# Substitutions in a minibinder against a YncE family protein

The target was a YncE family protein from Gammaproteobacteria.

Target sequence: SPDETLLYATSFEANALSVINVATGEIIQSITTGAHPDSFILSRDGTKAWVMNRTSNSVSAIDLVAYQHVADIPLEKYDGTGT

Starting binder sequence: MKKRKRLRIEFILLDEDGREVPINFIGYFKSEEEREKIVEVAEKVFEKTLKELGIDPEKAPIEVFMNIEED

In silico complex, binder last:
């Protein structure tokens, strides 16, 4: 069978990480992120993604094998006034 | 580990207020042919996204960045 190549995409306005089949150009899955994903990285083995959400100030942990949002990890600002 | 490489494509769109609106893609490839296909698909998806947002790609300032990331 043909070897499927996957493309991962985030869009600032879509609040999701999309999985795209490169051969067809069709979206296979969309996994909801926090608000306004800015960028993301993949784990070295490609089984996980961490999506930086600018507006919600959080990181979405995504399981790319199960296509599931696992957790949102808040990014708290430390500025000397917080406790 | 496999000999796949990662291509990151980043489109940065400036909206009407001058705010950056990033759209990021990561794809895996083993050959130049696969890399070119990833770029083609990413460009098509990006253009579809612009249409859904009502943005004219000929009038919007867009910057494109591409990096090959290796493990």
């Amino acid at each position: 069978s043909p070897d499927e190549t996957l493309l991962y995409a985030t869009s600032f306005e879509a609040n999701a990480l999309s999985v795209i089949n490169v051969a067809t150009g069709e979206i296979i899955q969309s996994i909801t992120t926090g608000a306004h994903p800015d960028s993301f990285i993949l784990s070295r083995d490609g089984t996980k993604a961490w999506v930086m959400n600018r507006t919600s100030n959080s990181v979405s942990a995504i399981d790319l094998v199960a296509y599931q949002h696992v957790a949102d990890i808040p990014l708290e600002k430390y500025d000397g006034t917080g406790t | 580990m496999k000999k796949r490489k990662r291509l990151r494509i980043e489109f940065i769109l400036l909206d009407e207020d001058g705010r950056e609106v990033p759209i990021n893609f990561i794809g895996y490839f083993k050959s130049e042919e696969e890399r070119e296909k990833i770029v083609e698909v990413a460009e098509k998806v990006f253009e579809k996204t612009l249409k859904e947002l009502g943005i004219d790609p000929e009038k919007a300032p867009i910057e494109v960045f591409m990096n090959i990331e290796e493990d």

All structures and binding outcomes described here were predicted by computer, not measured.

## Mutant 1

The starting binder, given Pro22→Tyr and Ala42→Trp, was predicted to bind far more weakly. Pro22, in its second strand, had paired backbones with target Phe12, while Ala42, in its helix, had just reached target Leu7. The mutant could not be placed reliably, so crowding by either large ring was only a possible cause.

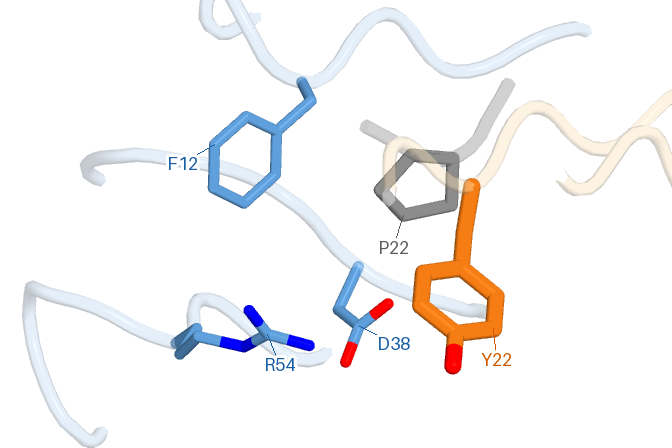
Pro22→Tyr near target Phe12, Asp38 and Arg54, with the old side chain gray, the new one orange and target residues blue. In every panel, a dashed line is a polar contact in that particular model; the discussion ignores those that don't recur across predictions.

## Mutant 2

Lys37→Arg, in the binder's helix, left predicted binding about the same. Both long, positive side chains rested against target Val22, and no new contact formed. The starting design remained the current lead.

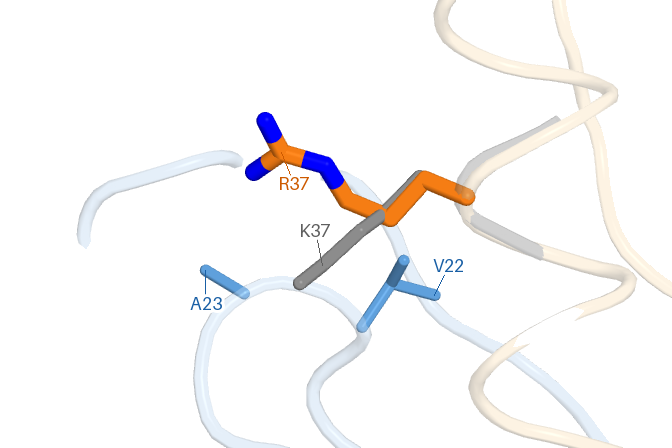
Lys37→Arg beside target Val22 and Ala23.

## Mutant 3

Together, Glu10→Arg, Val21→Ser and Ile38→Met were predicted to be helpful, and this mutant became the current lead. In the binder's first strand, Glu10 had made no lasting contact, whereas Arg10 formed a salt bridge with target Asp38 and a hydrogen bond to its backbone. In the helix, Met38 kept isoleucine's contact with target Val22 and also reached Leu7. Ser21, like valine, lay against target Phe12.

Complementary charge and broader hydrophobic packing plausibly outweighed the hydrogen bonds that binder Arg6 lost, though no substitution was tested alone.

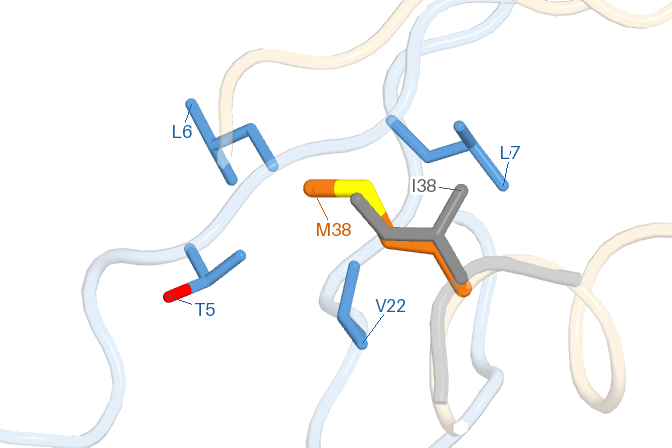
Ile38→Met with target Thr5, Leu6, Leu7 and Val22.

## Mutant 4

Combining Arg8→Met, Tyr28→Gly and Met38→Trp was predicted to be very harmful. Binder position 8 lost its hydrogen bond to the backbone of target Phe40, and Trp38 touched target Leu7 but no longer Val22. Tyr28 had only grazed the target, although a flexible glycine there may have destabilized the second strand.

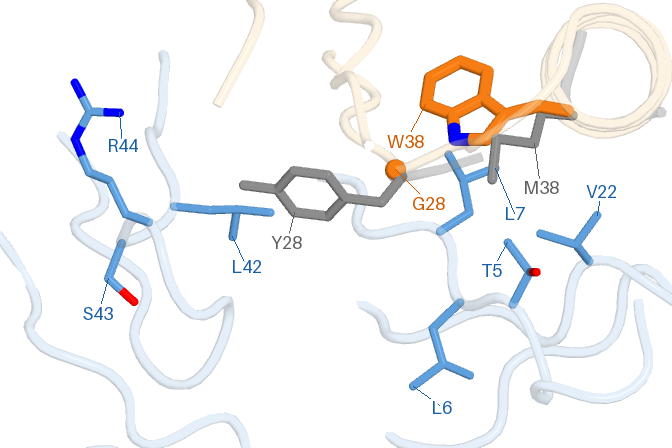
Met38→Trp and Tyr28→Gly with target residues including Leu7, Val22 and Leu42.

## Mutant 5

With Ser21→Thr and Phe25→Trp, the binder was predicted to bind much more weakly. Ser21 had touched target Phe12, and Phe25, on the same strand, had sat against target Leu7, Ala9 and Ile20. No dependable complex emerged to explain the loss, but tryptophan may have been too large for that hydrophobic patch.

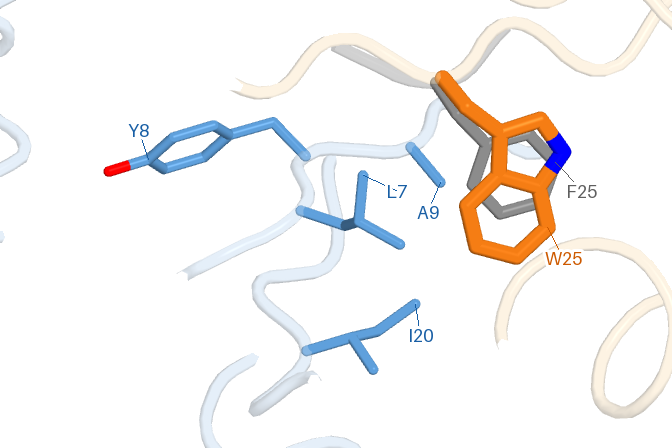
Phe25→Trp among target Leu7, Tyr8, Ala9 and Ile20.

## Mutant 6

Gly27→Leu alone was predicted to be severely harmful. Gly27, in the second strand, had lain just within reach of target Leu6 and Leu7, and with leucine the binder had no convincing placement. A glycine with little contact can still matter, here perhaps because there was no room for a bulky side chain.

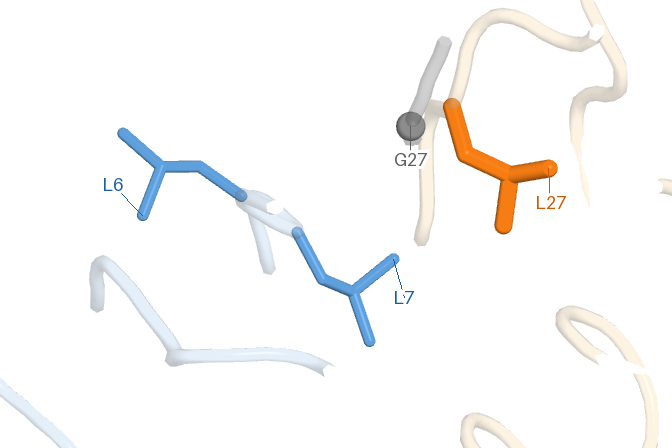
Gly27→Leu next to target Leu6 and Leu7.

## Mutant 7

The Phe25→Leu mutant was predicted to bind more weakly. Leucine still met target Leu7 and Ala9 but fell short of Ile20. Binder Asn24 also lost a hydrogen bond to target Thr10, and Met38 lost contact with target Leu7. Hydrophobicity alone was apparently insufficient: the phenyl ring seemed to have the reach to cover the whole patch.

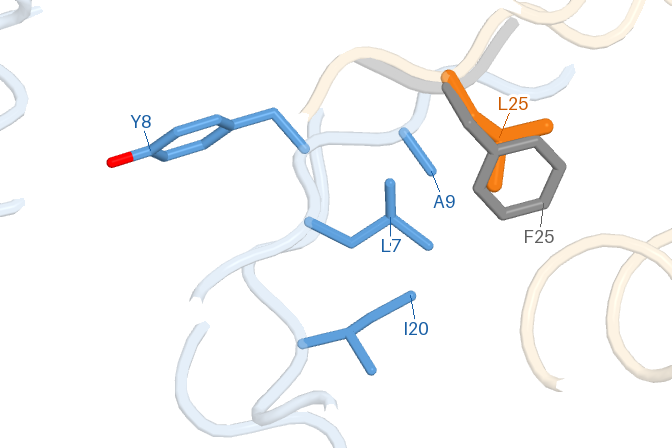
Phe25→Leu with target Leu7, Tyr8, Ala9 and Ile20.

## Mutant 8

Much weaker binding was predicted for Ile26→Met with Gly27→Pro. Ile26 had paired backbones with target Tyr8 and leaned on Phe40 and Leu42. Met26 touched target Ser39 and Phe40 without that pairing, Pro27 met target Leu7, and the binder shifted. Proline lacks an amide hydrogen and suits strands poorly, so it may have distorted this one, although its effect was not isolated.

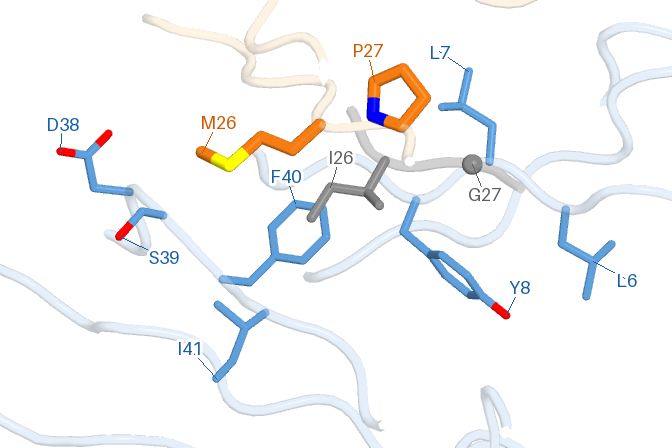
Ile26→Met and Gly27→Pro with target residues including Leu7, Tyr8, Ser39 and Phe40.

## Mutant 9

Arg4→Asn, Arg19→His and Val41→Phe were jointly predicted to be very harmful. Arg4 had hydrogen-bonded to the backbone of target Arg44, Arg19 had brushed target Phe12, and Val41, in the helix, had nestled among target Leu7, Val22 and Gly25. Phenylalanine might have overfilled that space, but the modelled complex was too uncertain to show a cause.

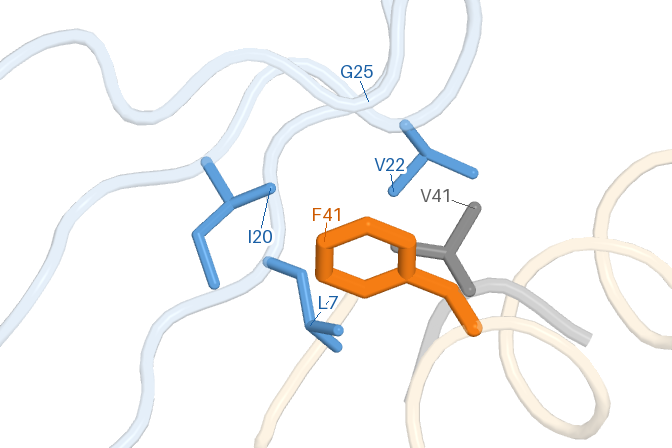
Val41→Phe among target Leu7, Ile20, Val22 and Gly25.

## Mutant 10

Glu34→Leu was predicted to be harmless. This helix position exchanged a hydrogen bond to target Thr5 for packing against target Glu4, apparently an even trade. The substitution was not kept.

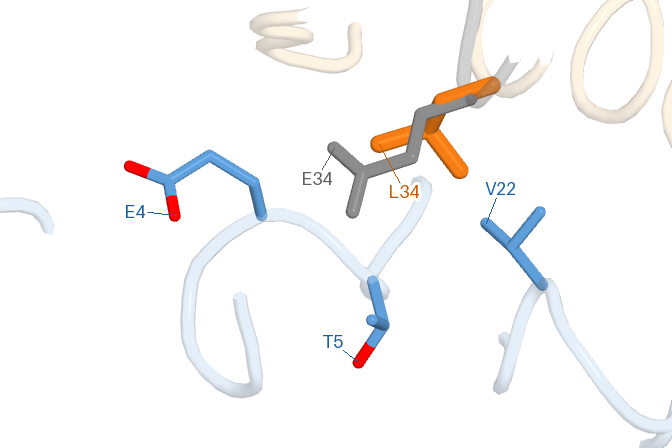
Glu34→Leu near target Glu4, Thr5 and Val22.

## Mutant 11

Lys37→Arg, now made in mutant 3, was predicted to tighten binding, and the result became the current lead. Lysine had simply rested against target Val22 and Ala23. Arginine, whose guanidinium group offers several donors, hydrogen-bonded to the backbones of both while still touching Val22.

The same substitution had been neutral in mutant 2, where these bonds were absent. The intervening changes, which included the neighboring Met38, may have positioned it more favorably.

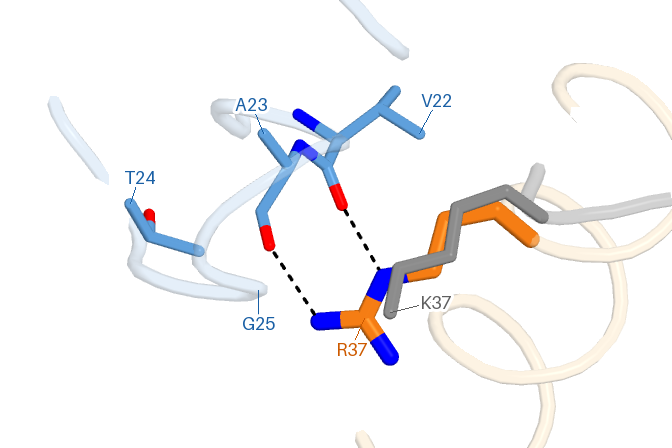
Lys37→Arg beside target Val22, Ala23, Thr24 and Gly25.

## Mutant 12

A binder carrying Phe25→Val and Ile26→Val was predicted to bind far more weakly. Val25 retained target Leu7 but lost Ala9 and Ile20, and binder Asn24 again lost a hydrogen bond to target Thr10. Val26 preserved the pairing with target Tyr8 and touched both Phe40 and Leu42. Taken with mutant 7, this suggested that shrinking position 25 was the main cost.

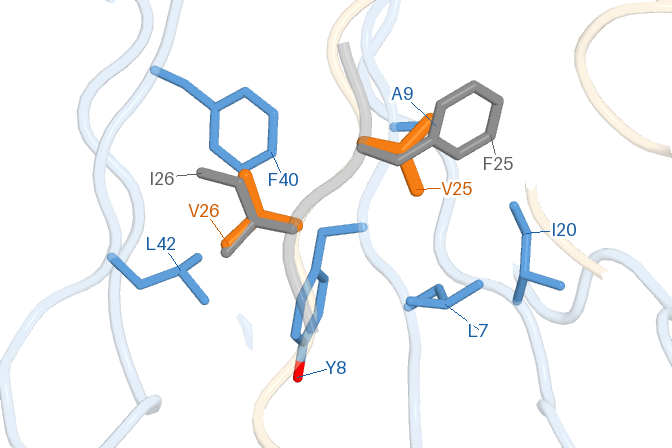
Phe25→Val and Ile26→Val with target Leu7, Tyr8, Ala9, Ile20, Phe40 and Leu42.

## Mutant 13

The pair Glu20→Lys and Ala42→Ile was predicted to be harmful. Binder position 20 only skimmed target Phe12 with either charge. Ile42 made fuller contact with target Leu7 than alanine had, but binder Val41 lost that same partner and Phe25 lost target Ile20. The larger side chain may have gained its contact by displacing its neighbors.

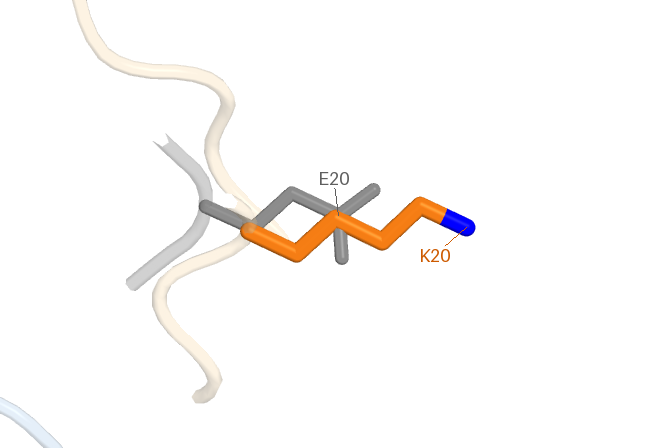
Glu20→Lys, with no target residue close enough to be drawn.

## Mutant 14

Predicted binding weakened sharply with Phe25→His, Ile26→Leu and Glu34→Tyr. The original residues had supplied, respectively, packing on the target's Leu7 patch, contacts with its Tyr8 and Phe40, and a hydrogen bond to its Thr5. Polar histidine was probably a poor match for the patch, but without a credible complex the new contacts could not be assessed.

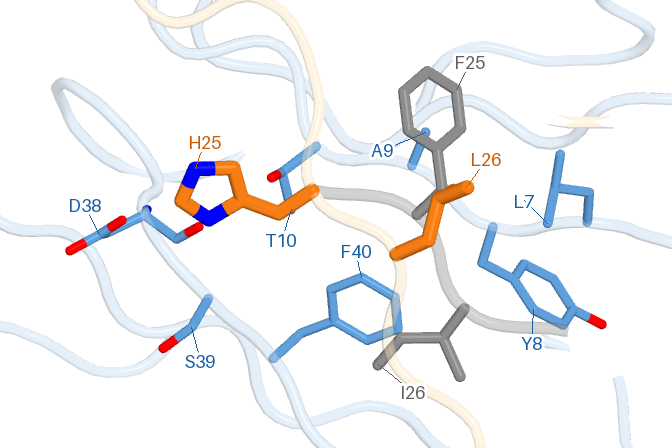
Phe25→His and Ile26→Leu with target residues including Leu7, Tyr8, Ala9 and Phe40.

## Mutant 15

With Arg8→Val and Ile23→Met, the binder was predicted to bind more tightly and became the current lead. Arg8 had by then only grazed target Phe40, and Val8 made no lasting contact. Met23 lay against target Ser11, as isoleucine had. Nearby, binder Ser21 gained a hydrogen bond to target Glu13, which may have helped, but contacts at the substituted positions did not explain the gain.

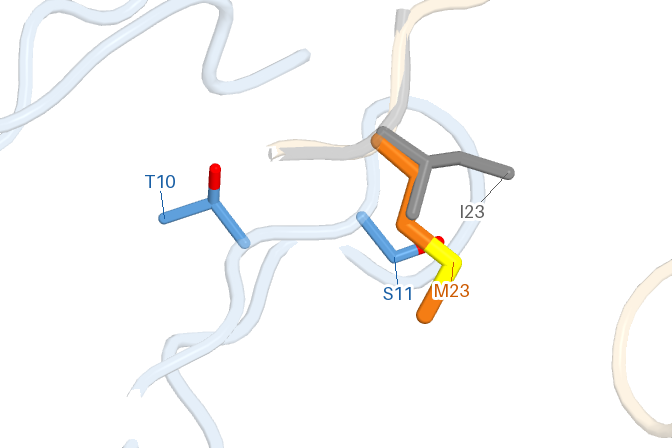
Ile23→Met beside target Thr10 and Ser11.

## Mutant 16

Arg4→Phe with Arg10→Gln was predicted to be very harmful. Neither new residue engaged the target steadily. Position 4 lost its hydrogen bond to the backbone of target Arg44, and position 10 lost both its salt bridge and its hydrogen bond to target Asp38. These interactions seemed to be worth more than any relief from repulsion by target Arg44 and Arg54.

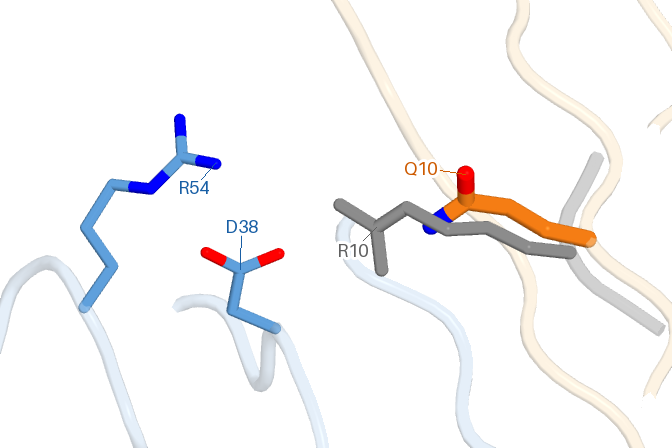
Arg10→Gln near target Asp38 and Arg54.

## Mutant 17

Leu13→Val made no appreciable difference to predicted binding and was not kept. Neither side chain at this first-strand position held a target contact. The hydrogen bond from binder Ser21 to target Glu13 disappeared, suggesting that it was not essential.

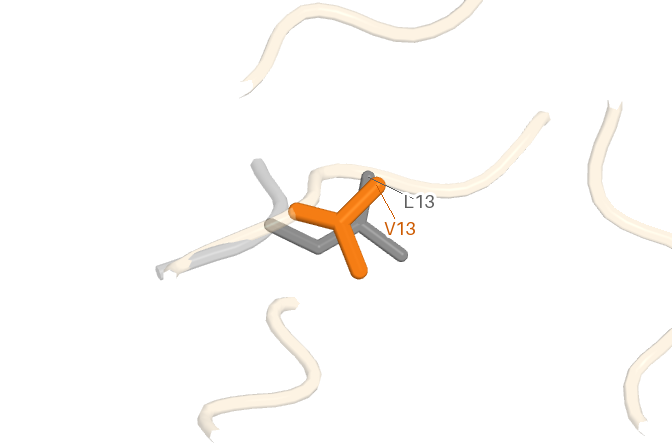
Leu13→Val, with no target residue near enough to appear.

## Mutant 18

The mutant combining Glu20→Asp, Met38→Gly and Val41→Ala was predicted to bind much more weakly. Gly38 and Ala41 scarcely reached target Leu7 and Val22, which their predecessors had covered, and binder Arg37 lost its hold on Val22. Asp20 gained a salt bridge with target Arg54, but this apparently could not offset the lost packing. Glycine may also have loosened the helix.

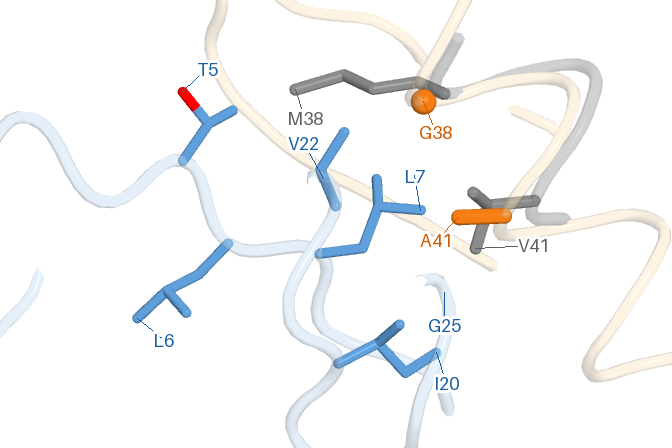
Met38→Gly and Val41→Ala with target residues including Leu7, Ile20, Val22 and Gly25.

## Mutant 19

Lys5→Tyr was predicted to be harmless but brought no gain, so it was not carried forward. This first-strand position had no persistent target contact before or after, which probably explained its tolerance.

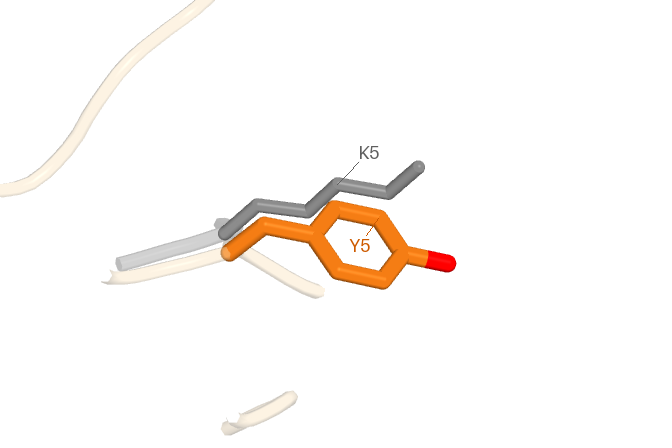
Lys5→Tyr, with no target residue within drawing range.

## What the target wants from a binder

The best design was mutant 15, predicted to bind far more tightly than the starting binder, with a confidently modelled interface. It carried Arg8→Val, Glu10→Arg, Val21→Ser, Ile23→Met, Lys37→Arg and Ile38→Met.

Final binder sequence: MKKRKRLVIRFILLDEDGRESPMNFIGYFKSEEERERMVEVAEKVFEKTLKELGIDPEKAPIEVFMNIEED

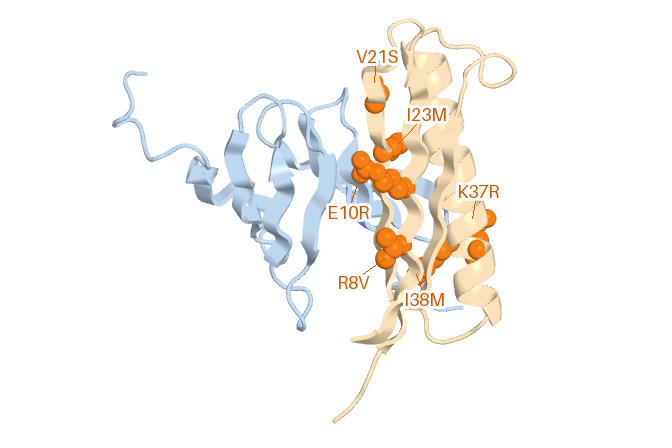
The final complex, with the target pale blue, the binder pale orange and side chains that differ from the start as orange spheres.

The predictions favored a binder strand running alongside the target's, with Pro22, Asn24 and Ile26 pairing backbones with target Phe12, Thr10 and Tyr8. They also favored close coverage of the target's hydrophobic Leu7, Ala9, Ile20 and Val22, provided by a phenyl ring at binder position 25 and by the medium-sized nonpolar Met38, Val41 and Val45 of the helix. Around this core, the preferred designs used arginines: Arg10 at target Asp38, Arg37 at the backbone of target Val22 and Ala23, and Arg4 at the backbone of target Arg44.

Single substitutions argued against leucine in place of binder Phe25 or Gly27. Less directly, combined substitutions argued against other replacements of Phe25, proline at 27, bulky residues at 22 or 42, either aromatic or very small residues at 38 and 41, and removing Arg4 and Arg10 together.